Reading a Phosphatase Surface Through a Protein Binder

One tryptophan gives this site its character: a broad aromatic side chain on a loop, with arginines and acidic residues around it. The target is a tyrosine specific protein phosphatases domain-containing protein from unclassified Candidatus Sumerlaeota, and the sequence may be only one domain of it. Enzymes of this family use a loop with a catalytic cysteine to remove phosphate from tyrosine. The binder is a 74-residue minibinder.

Target sequence: MLRNFRFLIKNELAGMGHPGDRHRLAETLCALRQEGIGAIVSLDEEGLPDDVVAQHGFVYRHYPIDDFCAPTLEQAGAFVRFVDEQLADGRAVVAHCWAGIGRTGTMLACYLIHRGQSAGEAQRKVRRLGGIESREQEQFLREFEQAWRNEPSGRTDPGDEPDRRVET

Starting binder sequence: MSELYDYVIEVTDDDGNEITLELDKAEVKYLKKRLKKGKLTPPAFLMYADGSEDDKKNAQKAFEQFKETLKKLQ

Predicted starting complex, target first:
Amino acid sequence: MLRNFRFLIKNELAGMGHPGDRHRLAETLCALRQEGIGAIVSLDEEGLPDDVVAQHGFVYRHYPIDDFCAPTLEQAGAFVRFVDEQLADGRAVVAHCWAGIGRTGTMLACYLIHRGQSAGEAQRKVRRLGGIESREQEQFLREFEQAWRNEPSGRTDPGDEPDRRVET
Amino acid sequence: MSELYDYVIEVTDDDGNEITLELDKAEVKYLKKRLKKGKLTPPAFLMYADGSEDDKKNAQKAFEQFKETLKKLQ
């Protein structure tokens, strides 16, 4: 029922494939509730019908990314901030695209980088969810890590836990 | 066939095992789009197939059969 659903961070952050068309969507949303999910992020171009998702009690965000492409730095920053906000409110987050790899893996890796992992460490960890699909996505992880290290308020030694607030 | 899915596609792996994919219309539309662009890959195909890691190792013939079946769907 849930396509490729797996927690990257137990009870906090998961990835999955597309939740389904009209026939499957309501059943998928119920199953996500049973997994403890309270927020959904769509990463495909079209996203979900957000009124239907909200009617089922989910917080919803859509960051459209073309297939095989990387997010923008702005999208990745918004995503990691959104995840922090939802976790602070007690809601676990699932991100999806179509197959649940590639775009989803890229954004999940960005969250790990936000939490202080290197791009290489983050990429290795998302492989158990299927990983990423393109060299552009792989290169973006290094770009996002570099942006994190060059943030004016973020002068810290490697390995320090990052500020949970998303960069501004 | 589940009422949740519109298509049941059966393909055979390199060892002769049957692999079944149950897909809804939106999934077929997405997979056809990737196929037309030359960007449908074995890892993406395997996300929709039920199977073990052994099945994934032996899935090249199944993947080629799947592509042919997908081309024929309206």

The tryptophan is the target's Trp98. In the starting model, binder residues Ala26 and Tyr30 rest on it from helix 1, and Tyr48 reaches it from helix 2. Nearby, acidic binder residues Asp24 and Glu27 pair with the target's Arg24, while the binder's Arg34 pairs with the target's Asp67 and Glu133.

Every structure and outcome here is computed, not measured, so each statement about binding is a prediction. Each variant carries two mutations and is compared with the template, the best design so far.

Problem: The template's Leu4 and Tyr5 sit in the binder's first loop. Leu4 touches the target's Arg24 and Glu27; Tyr5 lies against Arg24. What happens with leucine 4 to proline and tyrosine 5 to valine?

Solution: The variant is predicted to bind far worse, so the template stays. The model no longer places the binder with confidence, leaving no new contacts to read. A likely reason is that valine lacks the aromatic ring tyrosine offers Arg24, though proline's stiffness may matter as much.

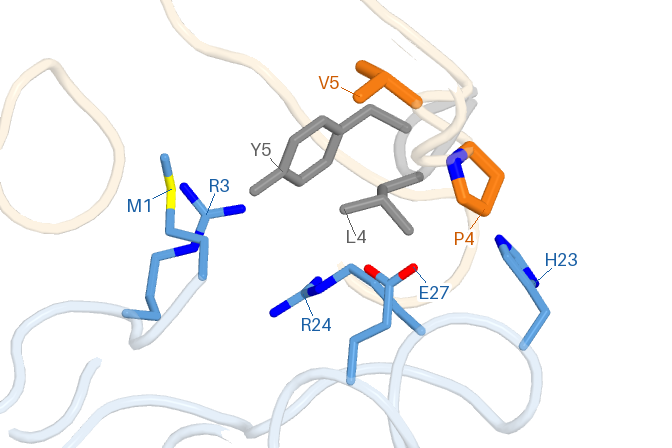
Leucine 4 to proline and tyrosine 5 to valine near the target's Met1, Arg3, His23, Arg24 and Glu27; old side chains gray, new ones orange, target residues blue. Each close-up shows one of several predicted models, with close polar atoms joined by dashes; the text goes by what most predictions agree on, which may be fewer bonds.

Problem: Glu22, on strand 2 of the binder, forms a hydrogen bond to the target's Arg3 through its backbone. Thr41, in a loop, only grazes the target's Glu133. How does the pair glutamate 22 to isoleucine and threonine 41 to valine fare?

Solution: Predicted binding is far weaker, and the template is kept. Again the modelled placement is unreliable. The old contacts explain little, since the bond at 22 comes from the backbone, which a new side chain need not remove.

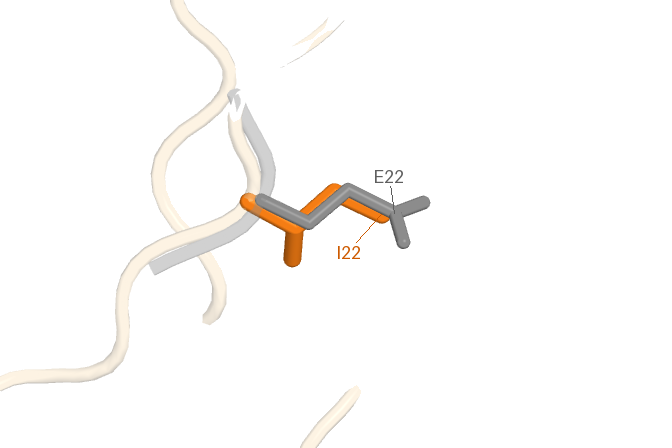
Glutamate 22 to isoleucine, laid onto the earlier design's pose, with no target residue close enough to be drawn.

Problem: Asp24, in a binder loop, forms a salt bridge with the target's Arg24 and a side-chain hydrogen bond to the backbone of the target's Asp21, whose like charge is close by. Glu27, on helix 1, bridges to Arg3 and Arg24. Consider aspartate 24 to asparagine with glutamate 27 to leucine.

Solution: This variant, too, is predicted to bind far worse, and the template is unchanged. No trustworthy docked position emerges. Together the mutations remove two negative charges facing the target's arginines, which probably outweighs any relief beside Asp21.

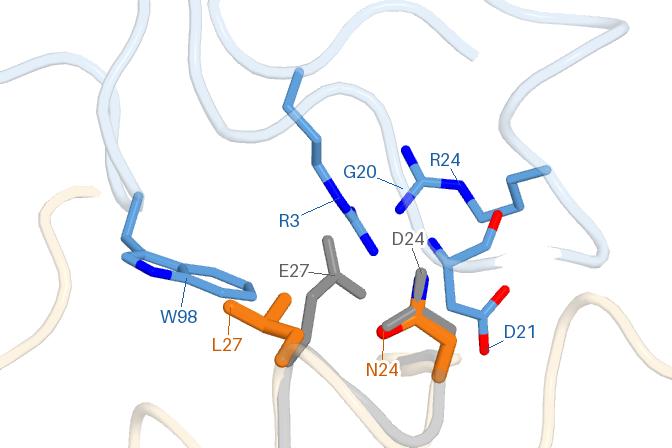
Aspartate 24 to asparagine and glutamate 27 to leucine, laid onto the earlier design's pose, near the target's Arg3, Gly20, Asp21, Arg24 and Trp98.

Problem: Now position 27 changes differently: glutamate 27 to arginine, where glutamate bridges to the target's Arg3 and Arg24. With it comes alanine 44 to leucine on helix 2, where alanine makes only slight contact with the target's Ile101 and Glu133. Does reversing the charge matter?

Solution: Predicted binding is much weaker, the interface is not confidently modelled, and the template remains. Arginine at 27 would set positive charge against positive charge, a plausible cause, although the leucine is not tested separately.

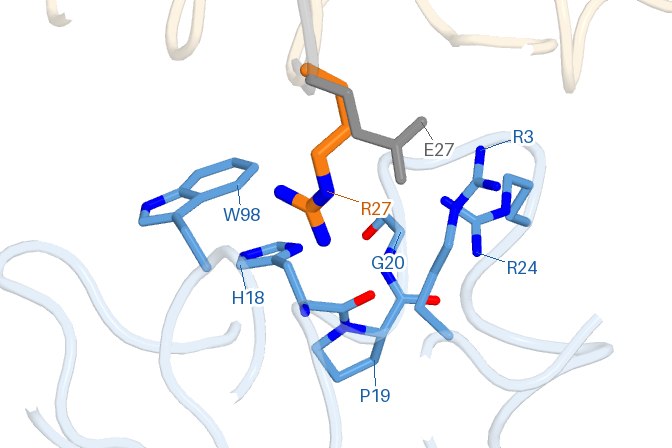
Glutamate 27 to arginine, laid onto the earlier design's pose, near the target's Arg3, His18, Pro19, Gly20, Arg24 and Trp98.

Problem: Leu4, in the first loop, touches the target's Arg24 and Glu27; Ala26, at helix 1, touches Trp98. What do larger side chains do here, with leucine 4 to phenylalanine and alanine 26 to leucine?

Solution: The variant is predicted to bind better and becomes the new template. Phe4 keeps both old contacts and adds the target's Met1 and His23, while Leu26 keeps Trp98 and adds Asp21. Greater apolar surface at both positions is a reasonable explanation, but the two gains cannot be separated.

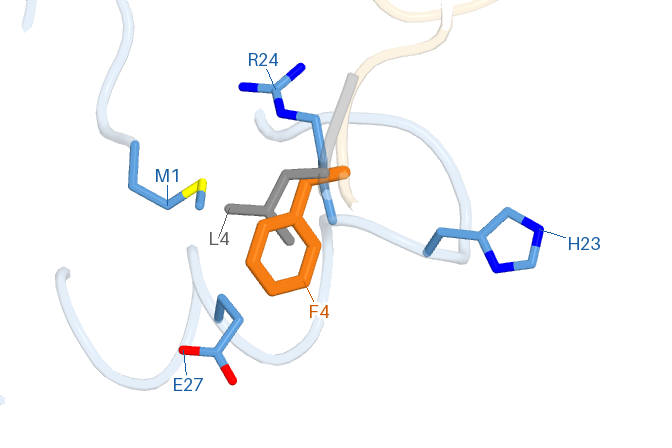
Leucine 4 to phenylalanine near the target's Met1, His23, Arg24 and Glu27.

Problem: On helix 2, Met47 lies against the target's Asn4, Ala99 and Ile101. Its neighbor Tyr48 touches Arg3 and Ala99, and its side chain hydrogen-bonds to the backbone of Trp98. What follows from methionine 47 to isoleucine and tyrosine 48 to phenylalanine?

Solution: Predicted binding is stronger, and this variant is the next template. Ile47 retains all three contacts; Phe48 retains Arg3 and Ala99 but gives up the hydrogen bond. Perhaps the more apolar pair suits this patch well enough to offset that loss.

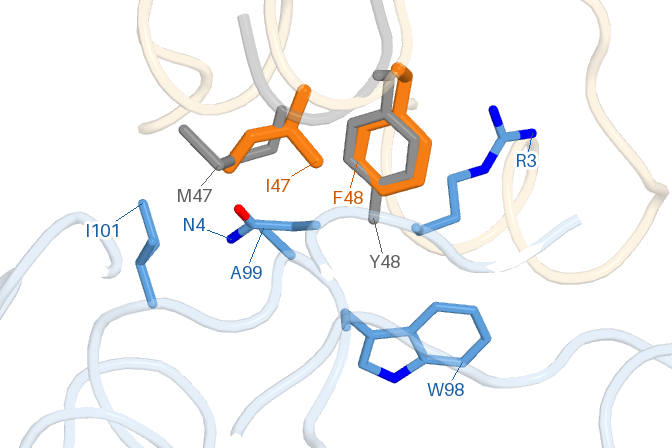
Methionine 47 to isoleucine and tyrosine 48 to phenylalanine near the target's Arg3, Asn4, Trp98, Ala99 and Ile101.

Problem: Two charged residues on helix 1 change at once. Glu27 bridges to the target's Arg3 and Arg24; Arg34 bridges to Asp67 and Glu133 and lies against Phe68. How do glutamate 27 to isoleucine and arginine 34 to asparagine score together?

Solution: Far worse, by prediction, with no dependable placement of the binder, so the template holds. The new side chains are both uncharged, and the likely cost is the loss of charge pairing at the two ends of the site.

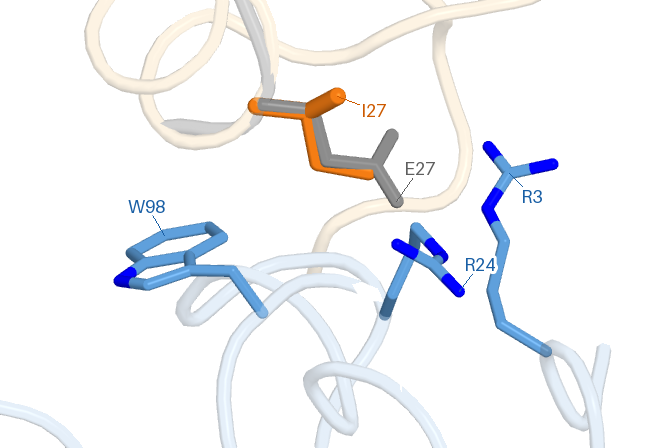
Glutamate 27 to isoleucine, laid onto the earlier design's pose, near the target's Arg3, Arg24 and Trp98.

Problem: Tyr5, in the first loop, covers the target's Arg24, and Phe48, on helix 2, covers Arg3 and Ala99. Suppose both aromatic rings go: tyrosine 5 to leucine and phenylalanine 48 to methionine.

Solution: The variant is predicted to bind far worse and is set aside. Leu5 still rests on Arg24, but Met48 has only light contact with Arg3 and Trp98. The poorer fit at 48 is the clearest visible change and may contribute.

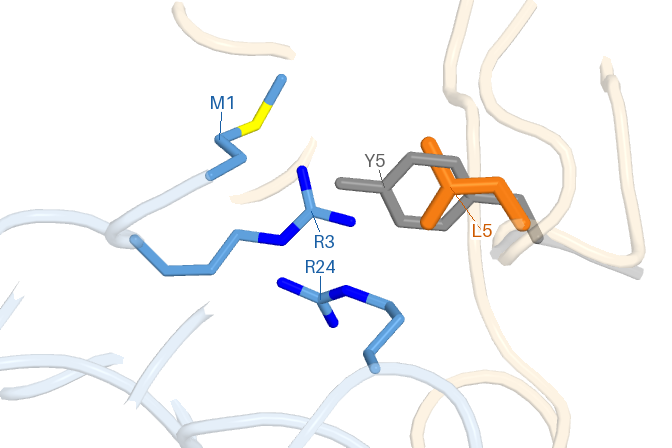
Tyrosine 5 to leucine near the target's Met1, Arg3 and Arg24.

Problem: Asp24 pairs with the target's Arg24 and hydrogen-bonds to the backbone of Asp21; Arg34 pairs with Asp67 and Glu133 beside Phe68. What becomes of the interface with aspartate 24 to serine and arginine 34 to methionine?

Solution: Predicted binding falls sharply, and the template stays. Ser24 has no lasting contact with the target, and Met34 only brushes Asp67 and Phe68. The binder's Tyr5 also leaves Arg24, though Phe4 gains a backbone hydrogen bond to it. Losing the salt bridges at both positions is the probable reason.

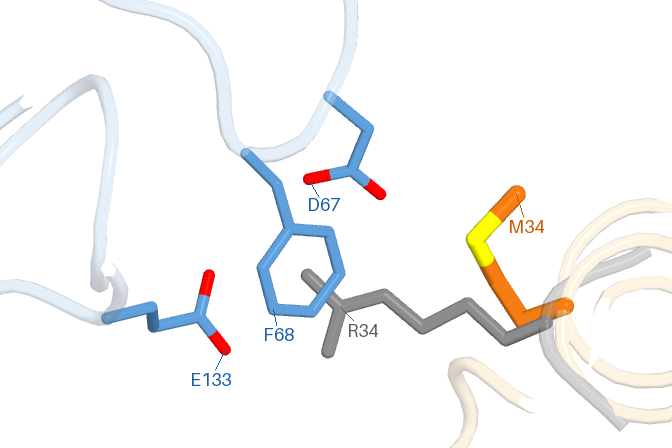
Arginine 34 to methionine near the target's Asp67, Phe68 and Glu133.

Problem: On helix 1, Leu26 touches the target's Asp21 and Trp98, while Arg34 bridges to Asp67 and Glu133 and touches Phe68. Does an aromatic ring at one position work alongside a tiny side chain at the other, in leucine 26 to phenylalanine with arginine 34 to alanine?

Solution: The variant is predicted to bind much worse, so nothing carries forward. Phe26 keeps both of its contacts, whereas Ala34 has none that last. Alanine is too small and has no charge to replace arginine's role, which probably accounts for much of the drop.

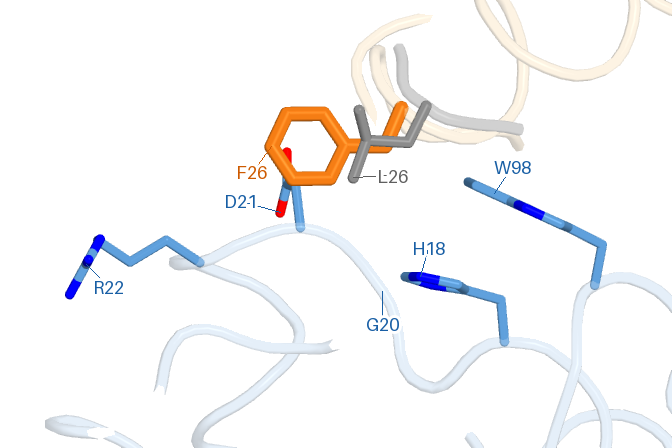
Leucine 26 to phenylalanine near the target's His18, Gly20, Asp21, Arg22 and Trp98.

Problem: Tyr30, on helix 1, lies against the target's Trp98; further along, Arg34 bridges to Asp67 and Glu133. Here the mutations are tyrosine 30 to arginine and arginine 34 to asparagine.

Solution: Binding is predicted to be far weaker, and the model settles on no reliable arrangement. The template survives. The variant loses an aromatic partner for Trp98 and a positive partner for the acidic residues, either of which could hurt.

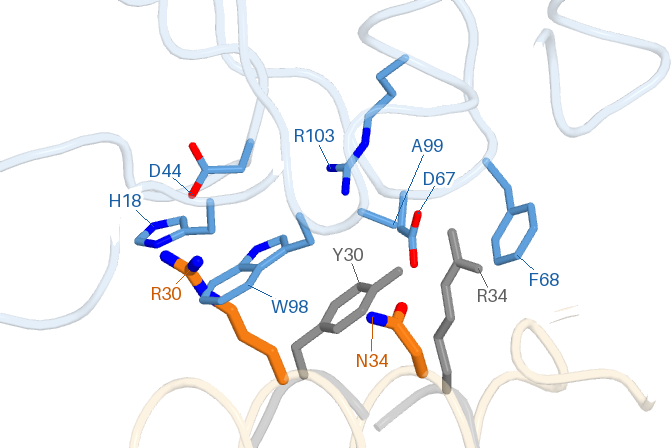
Tyrosine 30 to arginine and arginine 34 to asparagine, laid onto the earlier design's pose, near the target's His18, Asp44, Asp67, Phe68, Trp98, Ala99 and Arg103.

Problem: Neither Ala44, on helix 2, nor Leu73, in the loop near the binder's end, holds a steady contact with the target in the template. Can alanine 44 to leucine and leucine 73 to isoleucine matter?

Solution: They do in the prediction: the variant is expected to bind better and becomes the template. Yet Leu44 only lightly meets the target's Ala99, and Ile73 meets nothing. The contacts do not explain the gain.

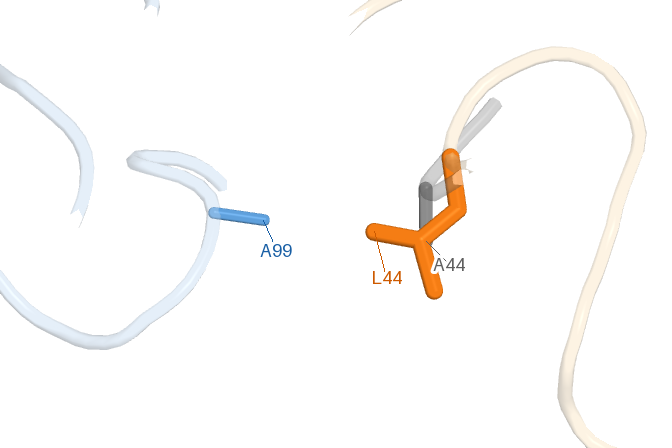
Alanine 44 to leucine near the target's Ala99.

Problem: Lys39, in a loop, lies along the target's Phe68, and Phe48, on helix 2, covers Arg3 and Ala99. How does the template respond to lysine 39 to arginine and phenylalanine 48 to leucine?

Solution: It is predicted to bind worse, though not drastically, and the mutations are dropped. Arg39 keeps Phe68. Leu48 just reaches Arg3, while the binder's Leu44 now settles against Ala99. Leucine's lack of an aromatic ring may leave this spot less well covered.

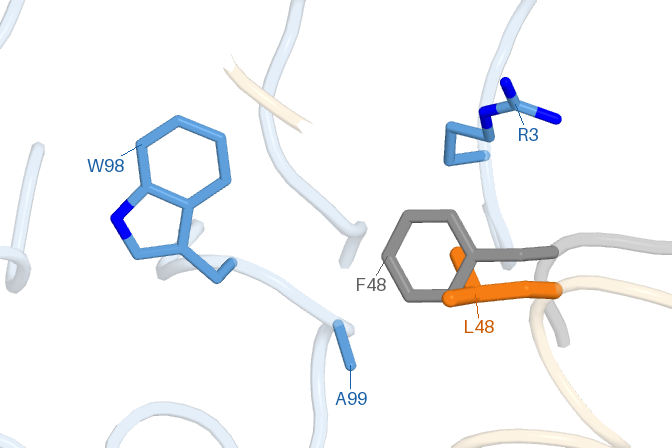
Phenylalanine 48 to leucine near the target's Arg3, Trp98 and Ala99.

Problem: Leu26, on helix 1, touches the target's Asp21 and Trp98. Ile47, on helix 2, touches Asn4 and Ile101. Consider leucine 26 to lysine, with isoleucine 47 to methionine restoring the starting residue.

Solution: Predicted binding is far weaker, leaving the template in place. Lys26 holds both contacts, Met47 keeps Ile101 but loses Asn4, and the binder's Glu27 gains contact with Trp98. These modest shifts do not account for so large a drop.

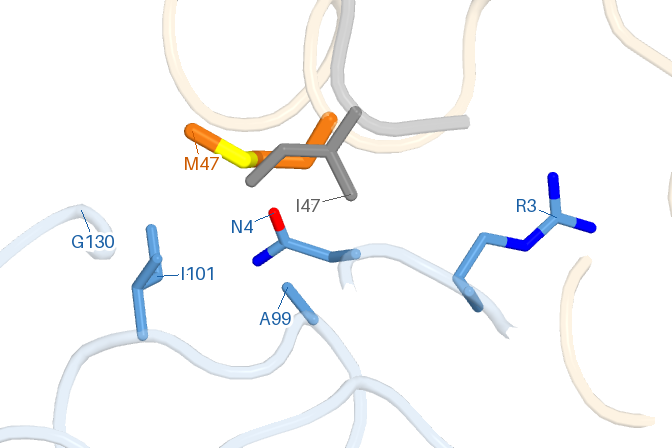
Isoleucine 47 to methionine near the target's Arg3, Asn4, Ala99, Ile101 and Gly130.

Problem: Phe48 covers the target's Arg3 and Ala99 from helix 2, and Asp50, in the following loop, forms a salt bridge with the same Arg3. What do phenylalanine 48 to isoleucine and aspartate 50 to glutamate do?

Solution: The variant is predicted to bind worse, and the template persists. Glu50 preserves the salt bridge; Ile48 has only a faint contact with Arg3. The thinner cover at 48 is therefore the likelier weakness, although the mutations are not separated.

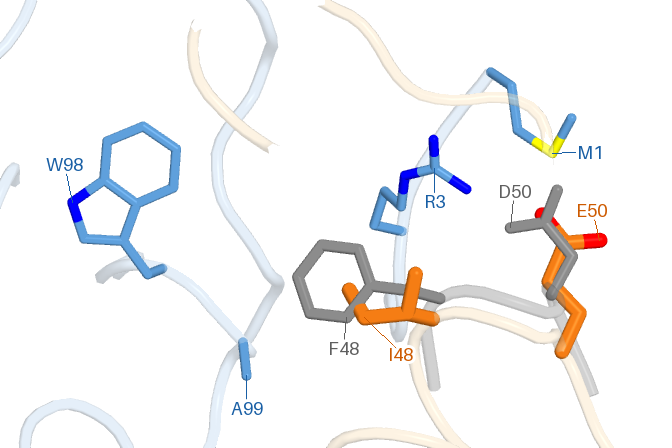
Phenylalanine 48 to isoleucine and aspartate 50 to glutamate near the target's Met1, Arg3, Trp98 and Ala99.

Problem: Leu26 rests on the target's Asp21 and Trp98 from helix 1, and the loop residue Lys39 rests on Phe68. Leucine 26 to phenylalanine returns, this time with lysine 39 to isoleucine.

Solution: Predicted binding is weaker, and the template is retained. Both new side chains keep their partners, and Glu27 gains Trp98, but the binder's Asp24 loses its hydrogen bond and contact with Asp21. Phenylalanine's bulk may disturb that neighbor, though isoleucine 39 could share the blame.

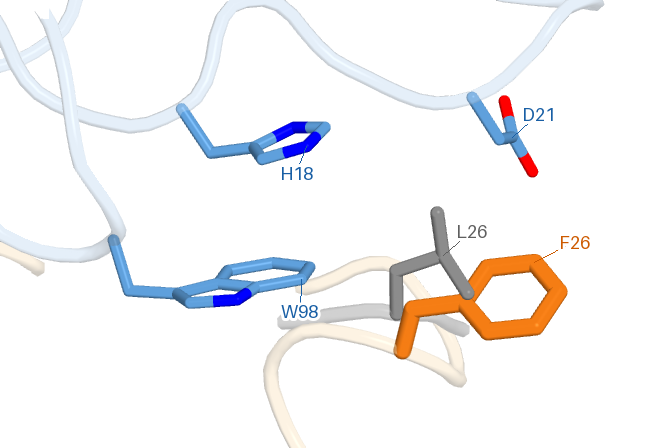
Leucine 26 to phenylalanine near the target's His18, Asp21 and Trp98.

Problem: Tyr5, in the first loop, both touches and hydrogen-bonds to the target's Arg24; Tyr30, on helix 1, lies against Trp98. What results from tyrosine 5 to tryptophan and tyrosine 30 to leucine?

Solution: The variant is predicted to bind far worse, and the template stands. Trp5 reaches Met1, Arg3 and Arg24 but loses the hydrogen bond. Leu30 still touches Trp98, while the binder's Leu26 no longer does. The lost polar contact at 5 may outweigh the wider reach.

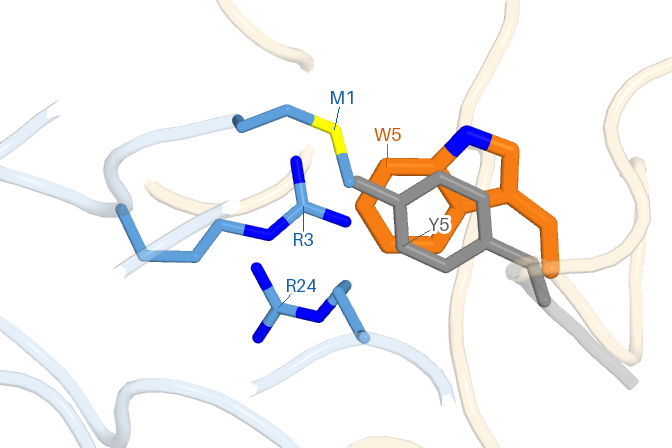
Tyrosine 5 to tryptophan near the target's Met1, Arg3 and Arg24.

The overall best is thus the template formed by alanine 44 to leucine and leucine 73 to isoleucine, which also carries Phe4, Leu26, Ile47 and Phe48. It is predicted to bind far better than the starting design, through a confidently modelled interface.

Final binder sequence: MSEFYDYVIEVTDDDGNEITLELDKLEVKYLKKRLKKGKLTPPLFLIFADGSEDDKKNAQKAFEQFKETLKKIQ

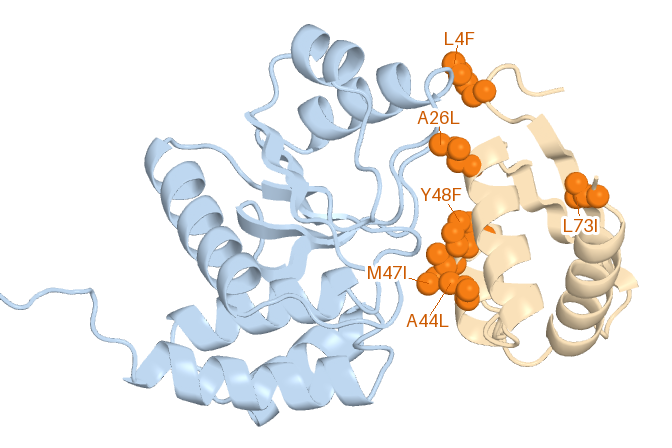
The whole final complex, with the target pale blue, the binder pale orange, and side chains that differ from the start shown as orange spheres.

What does this target want from a binder? The predictions favor acidic side chains at binder positions 24 and 27, facing the target's Arg24, with Glu27 and Asp50 also serving Arg3. They favor arginine at 34, between Asp67 and Glu133; asparagine, methionine and alanine all accompany large losses there. Uncharged replacements at 24 and 27, or a positive one at 27, are best avoided.

Around Trp98, the predictions favor leucine at 26 and tyrosine at 30. Phenylalanine at 48 does better than methionine, leucine or isoleucine in the variants tried, and isoleucine suits 47. At the edge, phenylalanine at 4 and tyrosine at 5 cover Arg24, and Tyr5 adds a hydrogen bond. Lysine at 39 is the safer choice beside Phe68. Because mutations always come in pairs, these are preferences of whole variants, not proven effects of single residues, and the benefit seen with Leu44 and Ile73 remains unexplained.